# Minibinder replacements against a PF14193 domain protein

The target is a PF14193 domain protein from Eubacteriales.

Target sequence: MAAIDKIRNDIEKTKAKIAEQQKRLRELEQKAAEEENLEIVRMVKAVKLDNKELSAFLKAYASGRISLPEDMQADLKEQEDSEDEE

Starting binder sequence: MTIRELIEALAKAKTQEEKERLFFMLIERPQRMYREAASGSDLSKEERNREARAFAKNFVRQLARALQ

Predicted starting complex, target first:
Amino acid sequence: MAAIDKIRNDIEKTKAKIAEQQKRLRELEQKAAEEENLEIVRMVKAVKLDNKELSAFLKAYASGRISLPEDMQADLKEQEDSEDEE
Amino acid sequence: MTIRELIEALAKAKTQEEKERLFFMLIERPQRMYREAASGSDLSKEERNREARAFAKNFVRQLARALQ
Repeated sequence: MAAIDKIRNDIEKTKAKIAEQQKRLRELEQKAAEEENLEIVRMVKAVKLDNKELSAFLKAYASGRISLPEDMQADLKEQEDSEDEE
Repeated sequence: MTIRELIEALAKAKTQEEKERLFFMLIERPQRMYREAASGSDLSKEERNREARAFAKNFVRQLARALQ
């Protein structure tokens, strides 16, 4: 086997390892964001916060009647044909 | 403000404008973290947007249940 072929194979293996670690890093970052949200929910439950007005606000947000900050709207849109359909 | 302080302030807010401001402050950090993690992936823009929307919707549903 030619030495260059071994080197090329080692390069491909190294690239694969880098890709695996980058994927793992992204997964950990997503999990950290999920845990932050869960901590917020736990705090709401722990203080036994009961707020019908806030719950109605959150439901309006989920239905699209409340505008999000612009950067969130762009990333969160699922191709809503937003607005003004007669 | 801490997360706890934001939640307590949100519960006391009386105007729609104040509720929106506090809510967006509350979700800004984890939502930004999620978008940044997704932007480093091989996913398409459409796939990343779908995941980010699902992440936000799931959080909103969990929070609404906790407030009942």

All structures and binding outcomes are computed from models of the complex, not measured.

## Methionine 33 to glutamate, serine 41 to glutamate

The first trial models methionine 33 to glutamate and serine 41 to glutamate in the binder, and binding appears essentially unaffected. Met33 packs against target Ala32 and Glu36, whereas Glu33 brings a like charge near Glu36. Binder position 41 loses target Arg26. The pose shifts, and a new salt bridge from binder Arg21 to target Asp71 may help offset the losses. The starting design remains the parent.

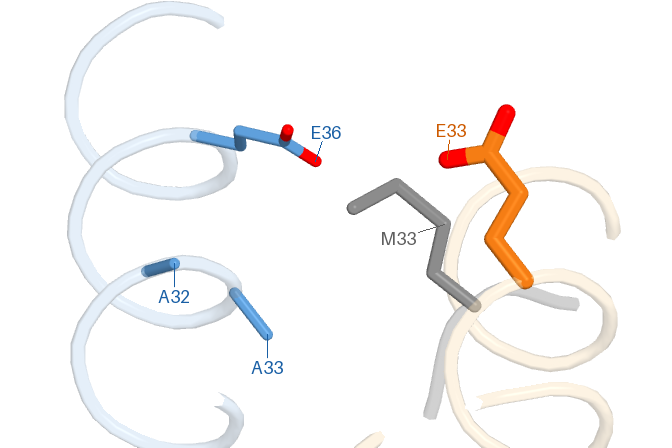
Methionine 33 (gray) to glutamate (orange), with target Ala32, Ala33 and Glu36 (blue). Dashes in these pictures mark polar contacts in a single prediction; a bond that most other predictions lack is treated as absent in the text.

## Isoleucine 3 to leucine, phenylalanine 24 to tryptophan

Following isoleucine 3 to leucine and phenylalanine 24 to tryptophan, predicted binding is about unchanged. Leu3 keeps target Ile40 and exchanges Met43 for Glu36, while Trp24 keeps target Leu68 and exchanges Pro69 for Gln73. These conservative replacements seem to trade comparable contacts, and neither is kept.

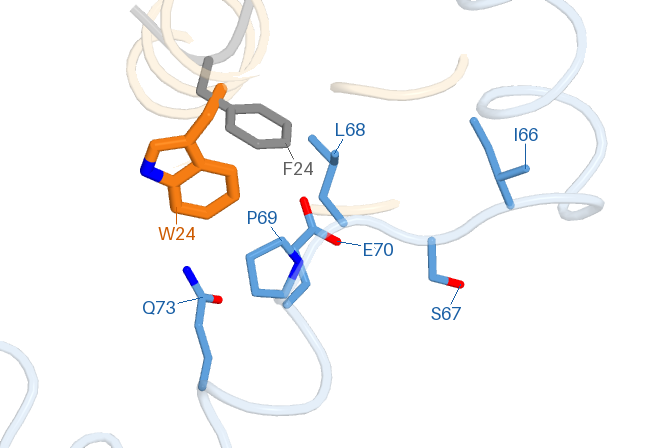
Phenylalanine 24 to tryptophan, with target Leu68, Pro69 and Gln73.

## Alanine 11 to glycine, phenylalanine 24 to alanine, leucine 67 to lysine

Built from the parent, the variant with alanine 11 to glycine, phenylalanine 24 to alanine and leucine 67 to lysine is predicted to be a far weaker binder. It has no reliable pose and is discarded. In the parent, Leu67 lies against target Val44, Leu49 and Leu54, a hydrophobic patch that probably disfavors a charge. The other replacements may remove packing against target Leu49, Leu68 and Pro69.

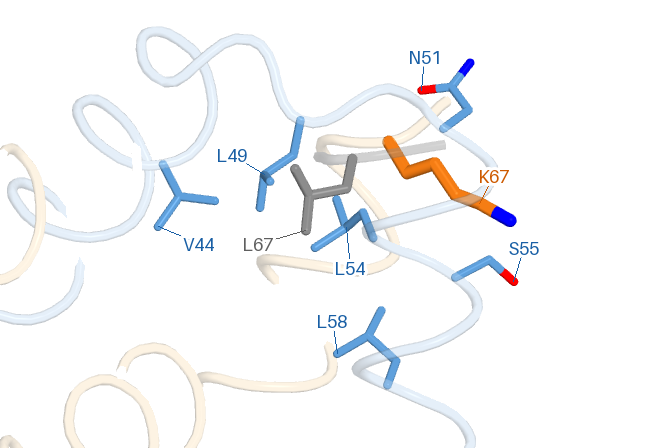
Leucine 67 to lysine, with target Val44, Leu49, Asn51 and Leu54.

## Tyrosine 34 to serine, phenylalanine 55 to aspartate

This trial concerns tyrosine 34 to serine and phenylalanine 55 to aspartate, which together hurt predicted binding. In the parent, which is retained, Tyr34 rests on target Gln30, and Phe55 on target Ala33, Glu34 and Asn37. The variant cannot be placed confidently, but lost aromatic packing and repulsion from target Glu34 are plausible causes.

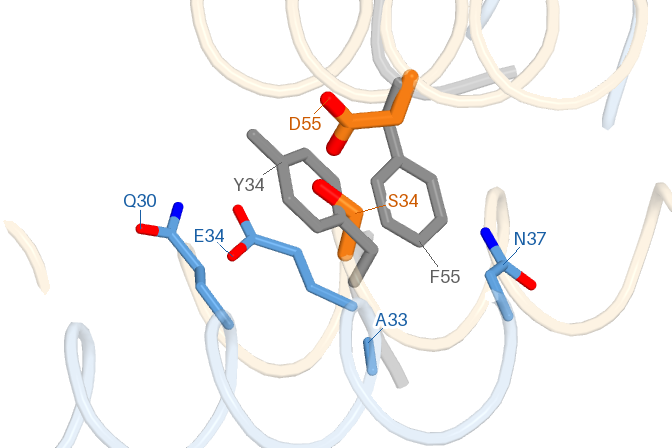
Tyrosine 34 to serine and phenylalanine 55 to aspartate, overlaid on the parent's pose, with target Gln30, Glu34 and Asn37.

## Isoleucine 27 to tryptophan, methionine 33 to isoleucine, aspartate 42 to glutamate

Isoleucine 27 to tryptophan, methionine 33 to isoleucine and aspartate 42 to glutamate are expected to leave the binder binding less tightly, and are dropped. Of the original residues, only Met33 makes substantial contact, with target Ala32 and Glu36. The variant's pose is uncertain, and the contacts do not identify a cause.

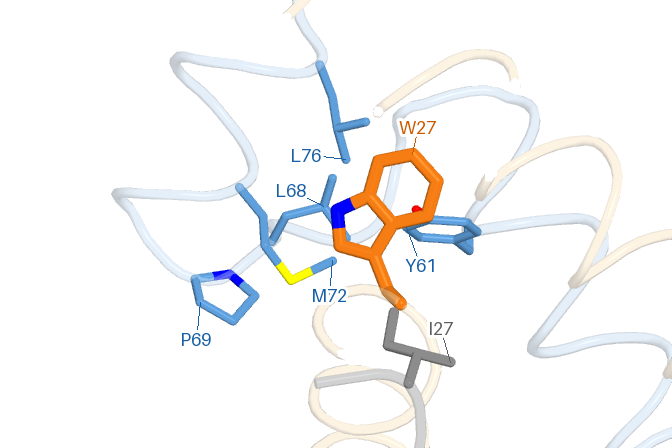
Isoleucine 27 to tryptophan, overlaid on the parent's pose, with target Tyr61, Met72 and Leu76.

## Alanine 11 to tyrosine, phenylalanine 59 to threonine

If alanine 11 to tyrosine and phenylalanine 59 to threonine are introduced, the parent remains the better predicted binder. No dependable pose emerges. Tyrosine may be too large where Ala11 meets target Leu49, and threonine too small to cover target Asn37, Ile40 and Val41 as Phe59 does.

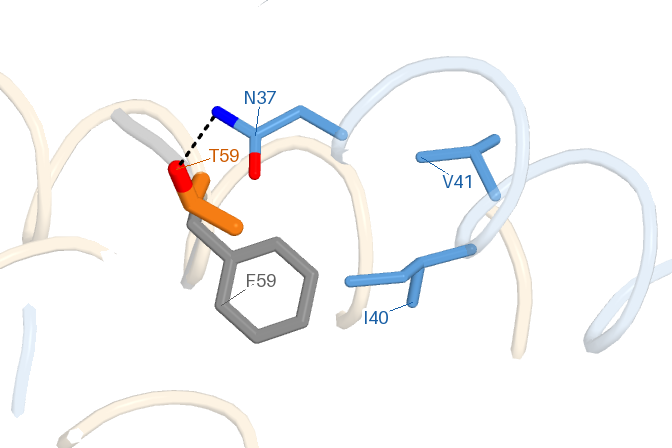
Phenylalanine 59 to threonine, with target Asn37, Ile40 and Val41.

## Methionine 33 to threonine, alanine 37 to tyrosine

Modeled together, methionine 33 to threonine and alanine 37 to tyrosine appear to impair binding, so the parent stands. Its Met33 contacts target Ala32 and Glu36, and its Ala37 contacts target Glu29. Threonine suits helices less well and tyrosine could crowd the target, although the variant's pose is too uncertain to confirm either explanation.

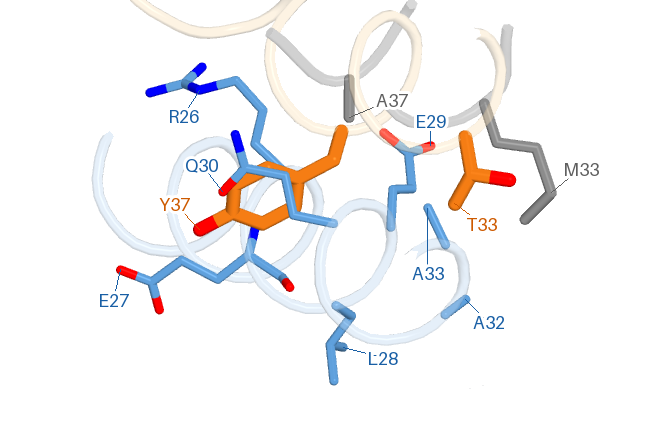
Methionine 33 to threonine and alanine 37 to tyrosine, overlaid on the parent's pose, with target Glu29, Gln30 and Ala32.

## Leucine 10 to histidine, leucine 67 to valine

Following leucine 10 to histidine and leucine 67 to valine, the complex shows greatly impaired predicted binding and no reliable pose. Both parent leucines touch target Leu54, and Leu67 also reaches target Val44 and Leu49. Polar histidine and shorter valine probably fit this hydrophobic surface poorly. Both leucines stay.

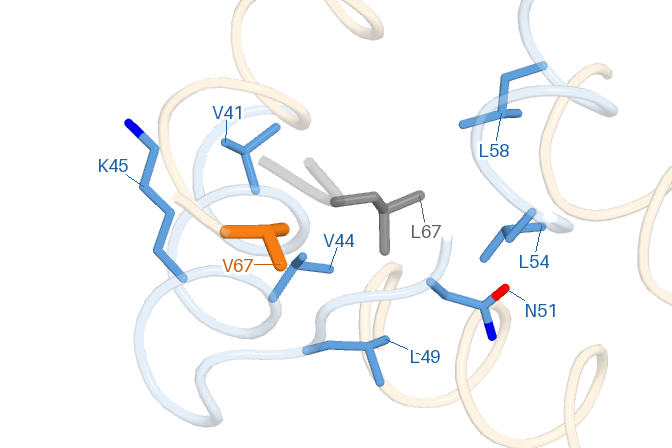
Leucine 67 to valine, overlaid on the parent's pose, with target Val44, Leu49 and Leu54.

## Glutamine 16 to serine, proline 30 to serine

The variant with glutamine 16 to serine and proline 30 to serine is the stronger predicted binder and becomes the parent. Ser16 gives up contact with target Phe57. Where Pro30 lies against target Ala33 and Asn37, Ser30 forms a hydrogen bond to Asn37. That bond and the removal of a proline from the binder's second helix may explain the gain, though neither replacement is tested alone.

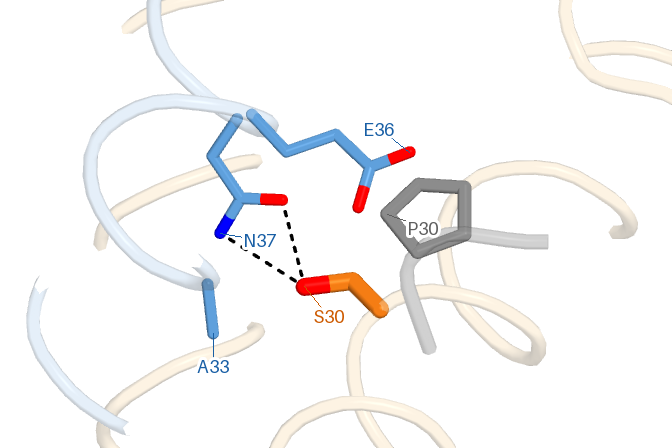
Proline 30 to serine, with target Ala33, Glu36 and Asn37.

## Lysine 19 to arginine, glutamate 20 to alanine, asparagine 58 to lysine

Next come lysine 19 to arginine, glutamate 20 to alanine and asparagine 58 to lysine, which help predicted binding and are carried forward. Binder position 19 moves from target Leu54 to Leu49. Glu20 packs against target Phe57, whereas Ala20 only grazes target Leu54 and Met72. Position 58, previously without a steady partner, forms a salt bridge with target Glu34. Both this pairing and the removal of a charge from hydrophobic surroundings could contribute.

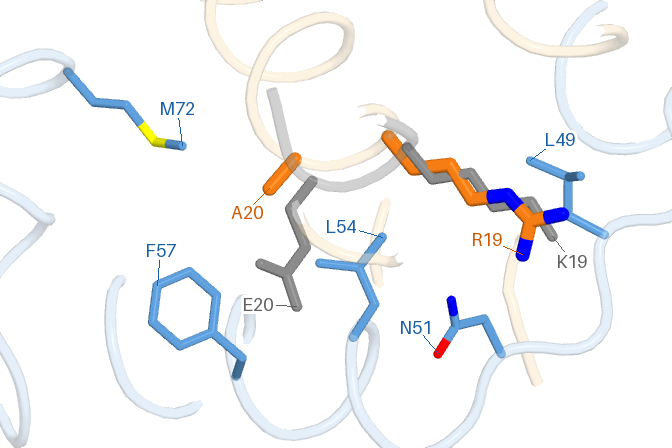
Lysine 19 to arginine and glutamate 20 to alanine, with target Leu49, Leu54 and Phe57.

## Serine 16 to glutamine, phenylalanine 23 to tyrosine, arginine 32 to leucine

Serine 16 to glutamine, phenylalanine 23 to tyrosine and arginine 32 to leucine are expected to leave binding much weaker, and are not adopted. Position 16 loses its hydrogen bond to target Asn51, and position 32 nearly loses target Gln79. Phe23 contacts target Val44, Leu49 and Leu54, while Tyr23 contacts Leu54 and Leu58. A hydroxyl may be costly among these nonpolar residues, but its effect is not isolated.

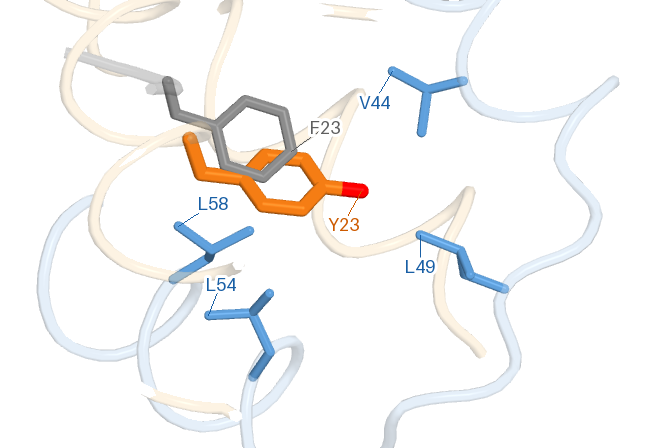
Phenylalanine 23 to tyrosine, with target Val44, Leu49, Leu54 and Leu58.

## Serine 16 to glutamine, valine 60 to alanine

With serine 16 to glutamine and valine 60 to alanine in place, the parent is outperformed in predicted binding and is superseded. Gln16 now hydrogen bonds to target Glu53 as well as Asn51 and packs against Leu54, so glutamine alone is unlikely to explain the preceding loss. Ala60 keeps target Tyr61 but releases Leu58 and Ala62. The smaller side chain may let the helices settle differently, as binder Phe23 gains target Leu58 and binder Ile27 gains target Tyr61.

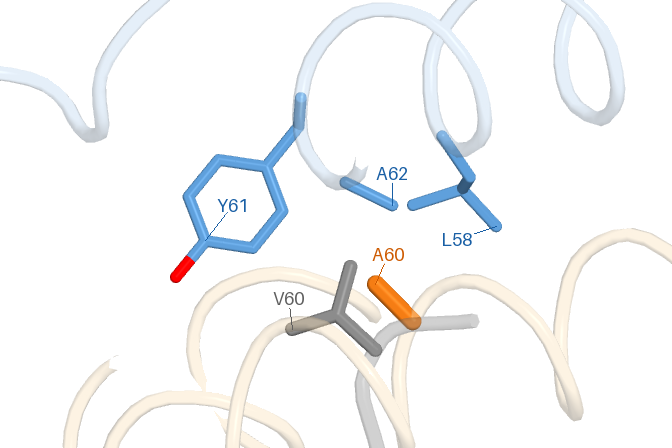
Valine 60 to alanine, with target Leu58, Tyr61 and Ala62.

## Alanine 20 to leucine, alanine 56 to valine

This trial models alanine 20 to leucine and alanine 56 to valine, which appear to leave binding about the same. Leu20 contacts target Phe57, as Ala20 does in the current parent, and Val56 adds only a glancing contact with target Tyr61. The extra bulk seems to offer little and is not kept.

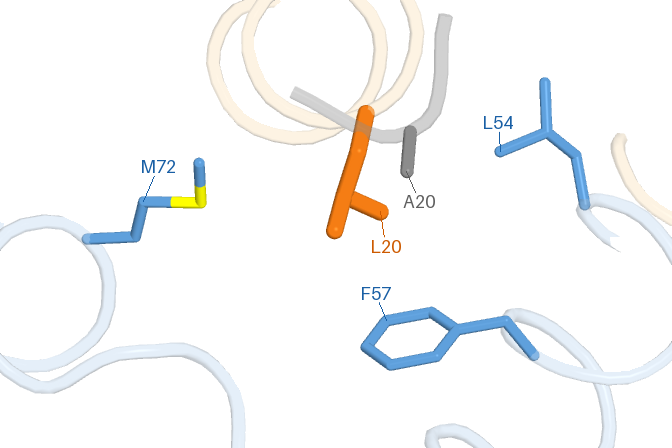
Alanine 20 to leucine, with target Leu54, Phe57 and Met72.

## Serine 30 to lysine, alanine 38 to leucine

Following serine 30 to lysine and alanine 38 to leucine, predicted binding improves, and both replacements enter the parent. Lys30 preserves the hydrogen bond to target Asn37 and adds a salt bridge with Glu36 and packing against Ile40. Its long aliphatic stem and charged tip seem to suit this mixed surface. Leu38 reaches target Arg26, where alanine has no steady contact, and binder Asp42 gains a salt bridge to the same arginine.

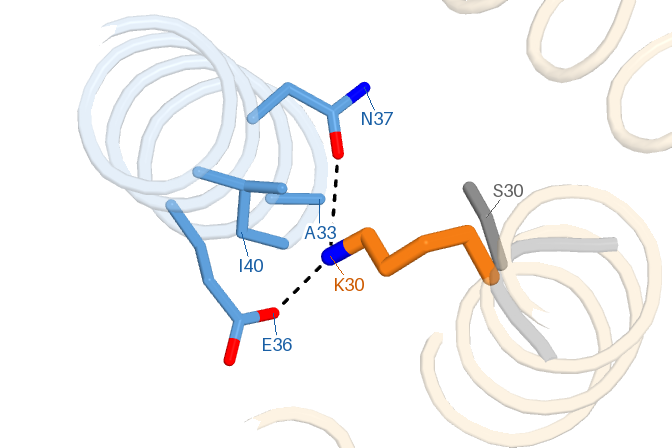
Serine 30 to lysine, with target Glu36, Asn37 and Ile40.

## Aspartate 42 to asparagine, leucine 63 to valine

The variant with aspartate 42 to asparagine and leucine 63 to valine is predicted to be neither clearly stronger nor weaker, so the parent stays. Asn42 loses the salt bridge to target Arg26, and position 63 switches from target Val44 to Leu58. The result suggests that this loop salt bridge is dispensable.

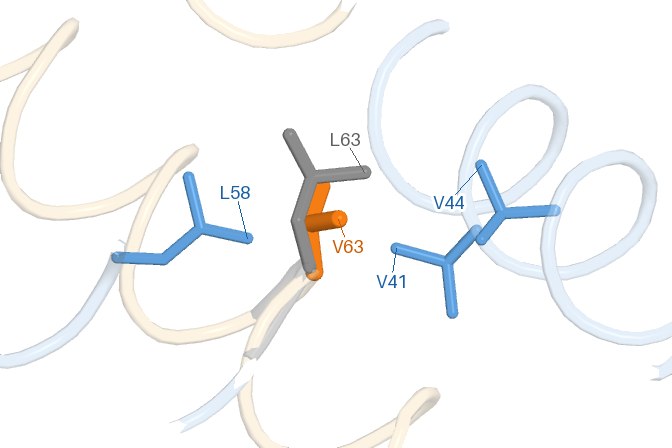
Leucine 63 to valine, with target Val41, Val44 and Leu58.

## Arginine 21 to lysine, lysine 30 to isoleucine, serine 41 to glutamate

The replacements here are arginine 21 to lysine, lysine 30 to isoleucine and serine 41 to glutamate. They hurt predicted binding severely and are discarded. Lys21 lacks the salt bridge to target Asp71, Ile30 loses the polar bonds to target Glu36 and Asn37, and Glu41 leaves target Arg26 to sit near Glu29. All three plausibly worsen the charge match, although Glu41 is tolerated in the first trial.

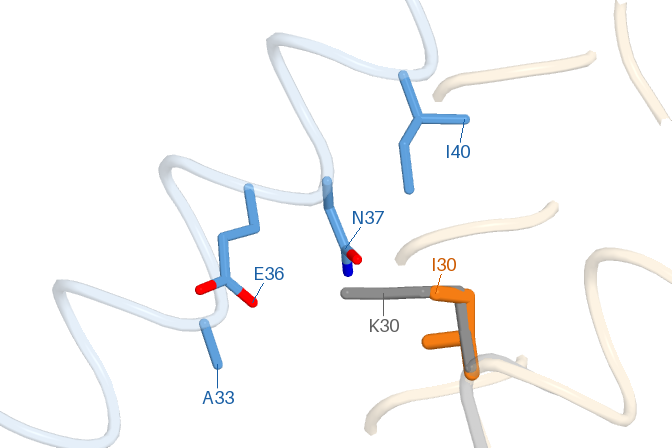
Lysine 30 to isoleucine, with target Glu36, Asn37 and Ile40.

## Alanine 20 to glutamate, phenylalanine 24 to leucine

Alanine 20 to glutamate and phenylalanine 24 to leucine are expected to leave the binder binding far less tightly, with no trustworthy pose, and are not kept. In the parent, Ala20 touches target Phe57, and Phe24 spans target Phe57, Tyr61, Leu68, Pro69 and Met72. Leucine probably fills that site less well. Glutamate may add a penalty, though earlier parents accommodate it.

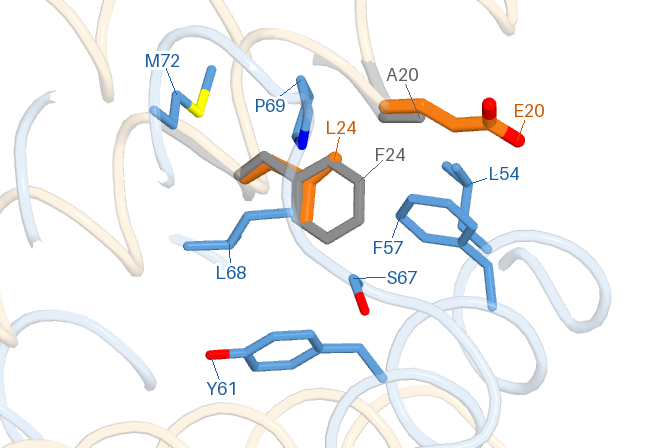
Alanine 20 to glutamate and phenylalanine 24 to leucine, overlaid on the parent's pose, with target Phe57, Tyr61 and Leu68.

## The final design and what the predictions favor

The best design is the parent formed by adding Lys30 and Leu38, and its predicted binding is far better than that of the start. It also carries Arg19, Ala20, Lys58 and Ala60, with Gln16 restored, and its interface is modeled with confidence.

Final binder sequence: MTIRELIEALAKAKTQEERARLFFMLIERKQRMYREALSGSDLSKEERNREARAFAKKFARQLARALQ

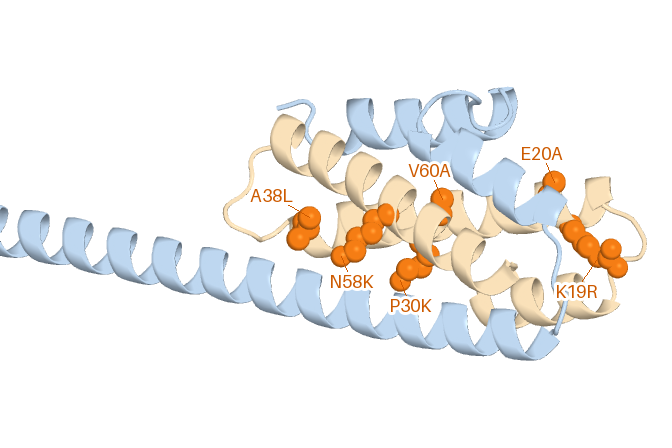
The final complex, with the target pale blue, the binder pale orange and side chains that differ from the start as orange spheres.

The predictions favor a hydrophobic center. Binder Leu10, Phe23 and Leu67 cover the target patch around Val44, Leu49 and Leu54, and an aromatic residue at binder position 24 sits by target Leu68. Binder Tyr34, Phe55 and Phe59 line the target helix from Gln30 to Ile40. Alanine suffices at binder positions 20 and 60, with leucine tolerated at 20.

Around this center, the favored designs place lysines at binder positions 30 and 58 opposite target Glu36 and Glu34, and Arg21 opposite target Asp71. They also offer a hydrogen bond from position 16 to target Asn51 and pack Leu38 against target Arg26.

The predictions disfavor shrinking the large hydrophobic residues of the center or making them polar, adding tyrosine at binder positions 11 or 37, and giving up the salt bridges at 21 and 30. Because every trial combines replacements, these preferences for individual positions remain inferences.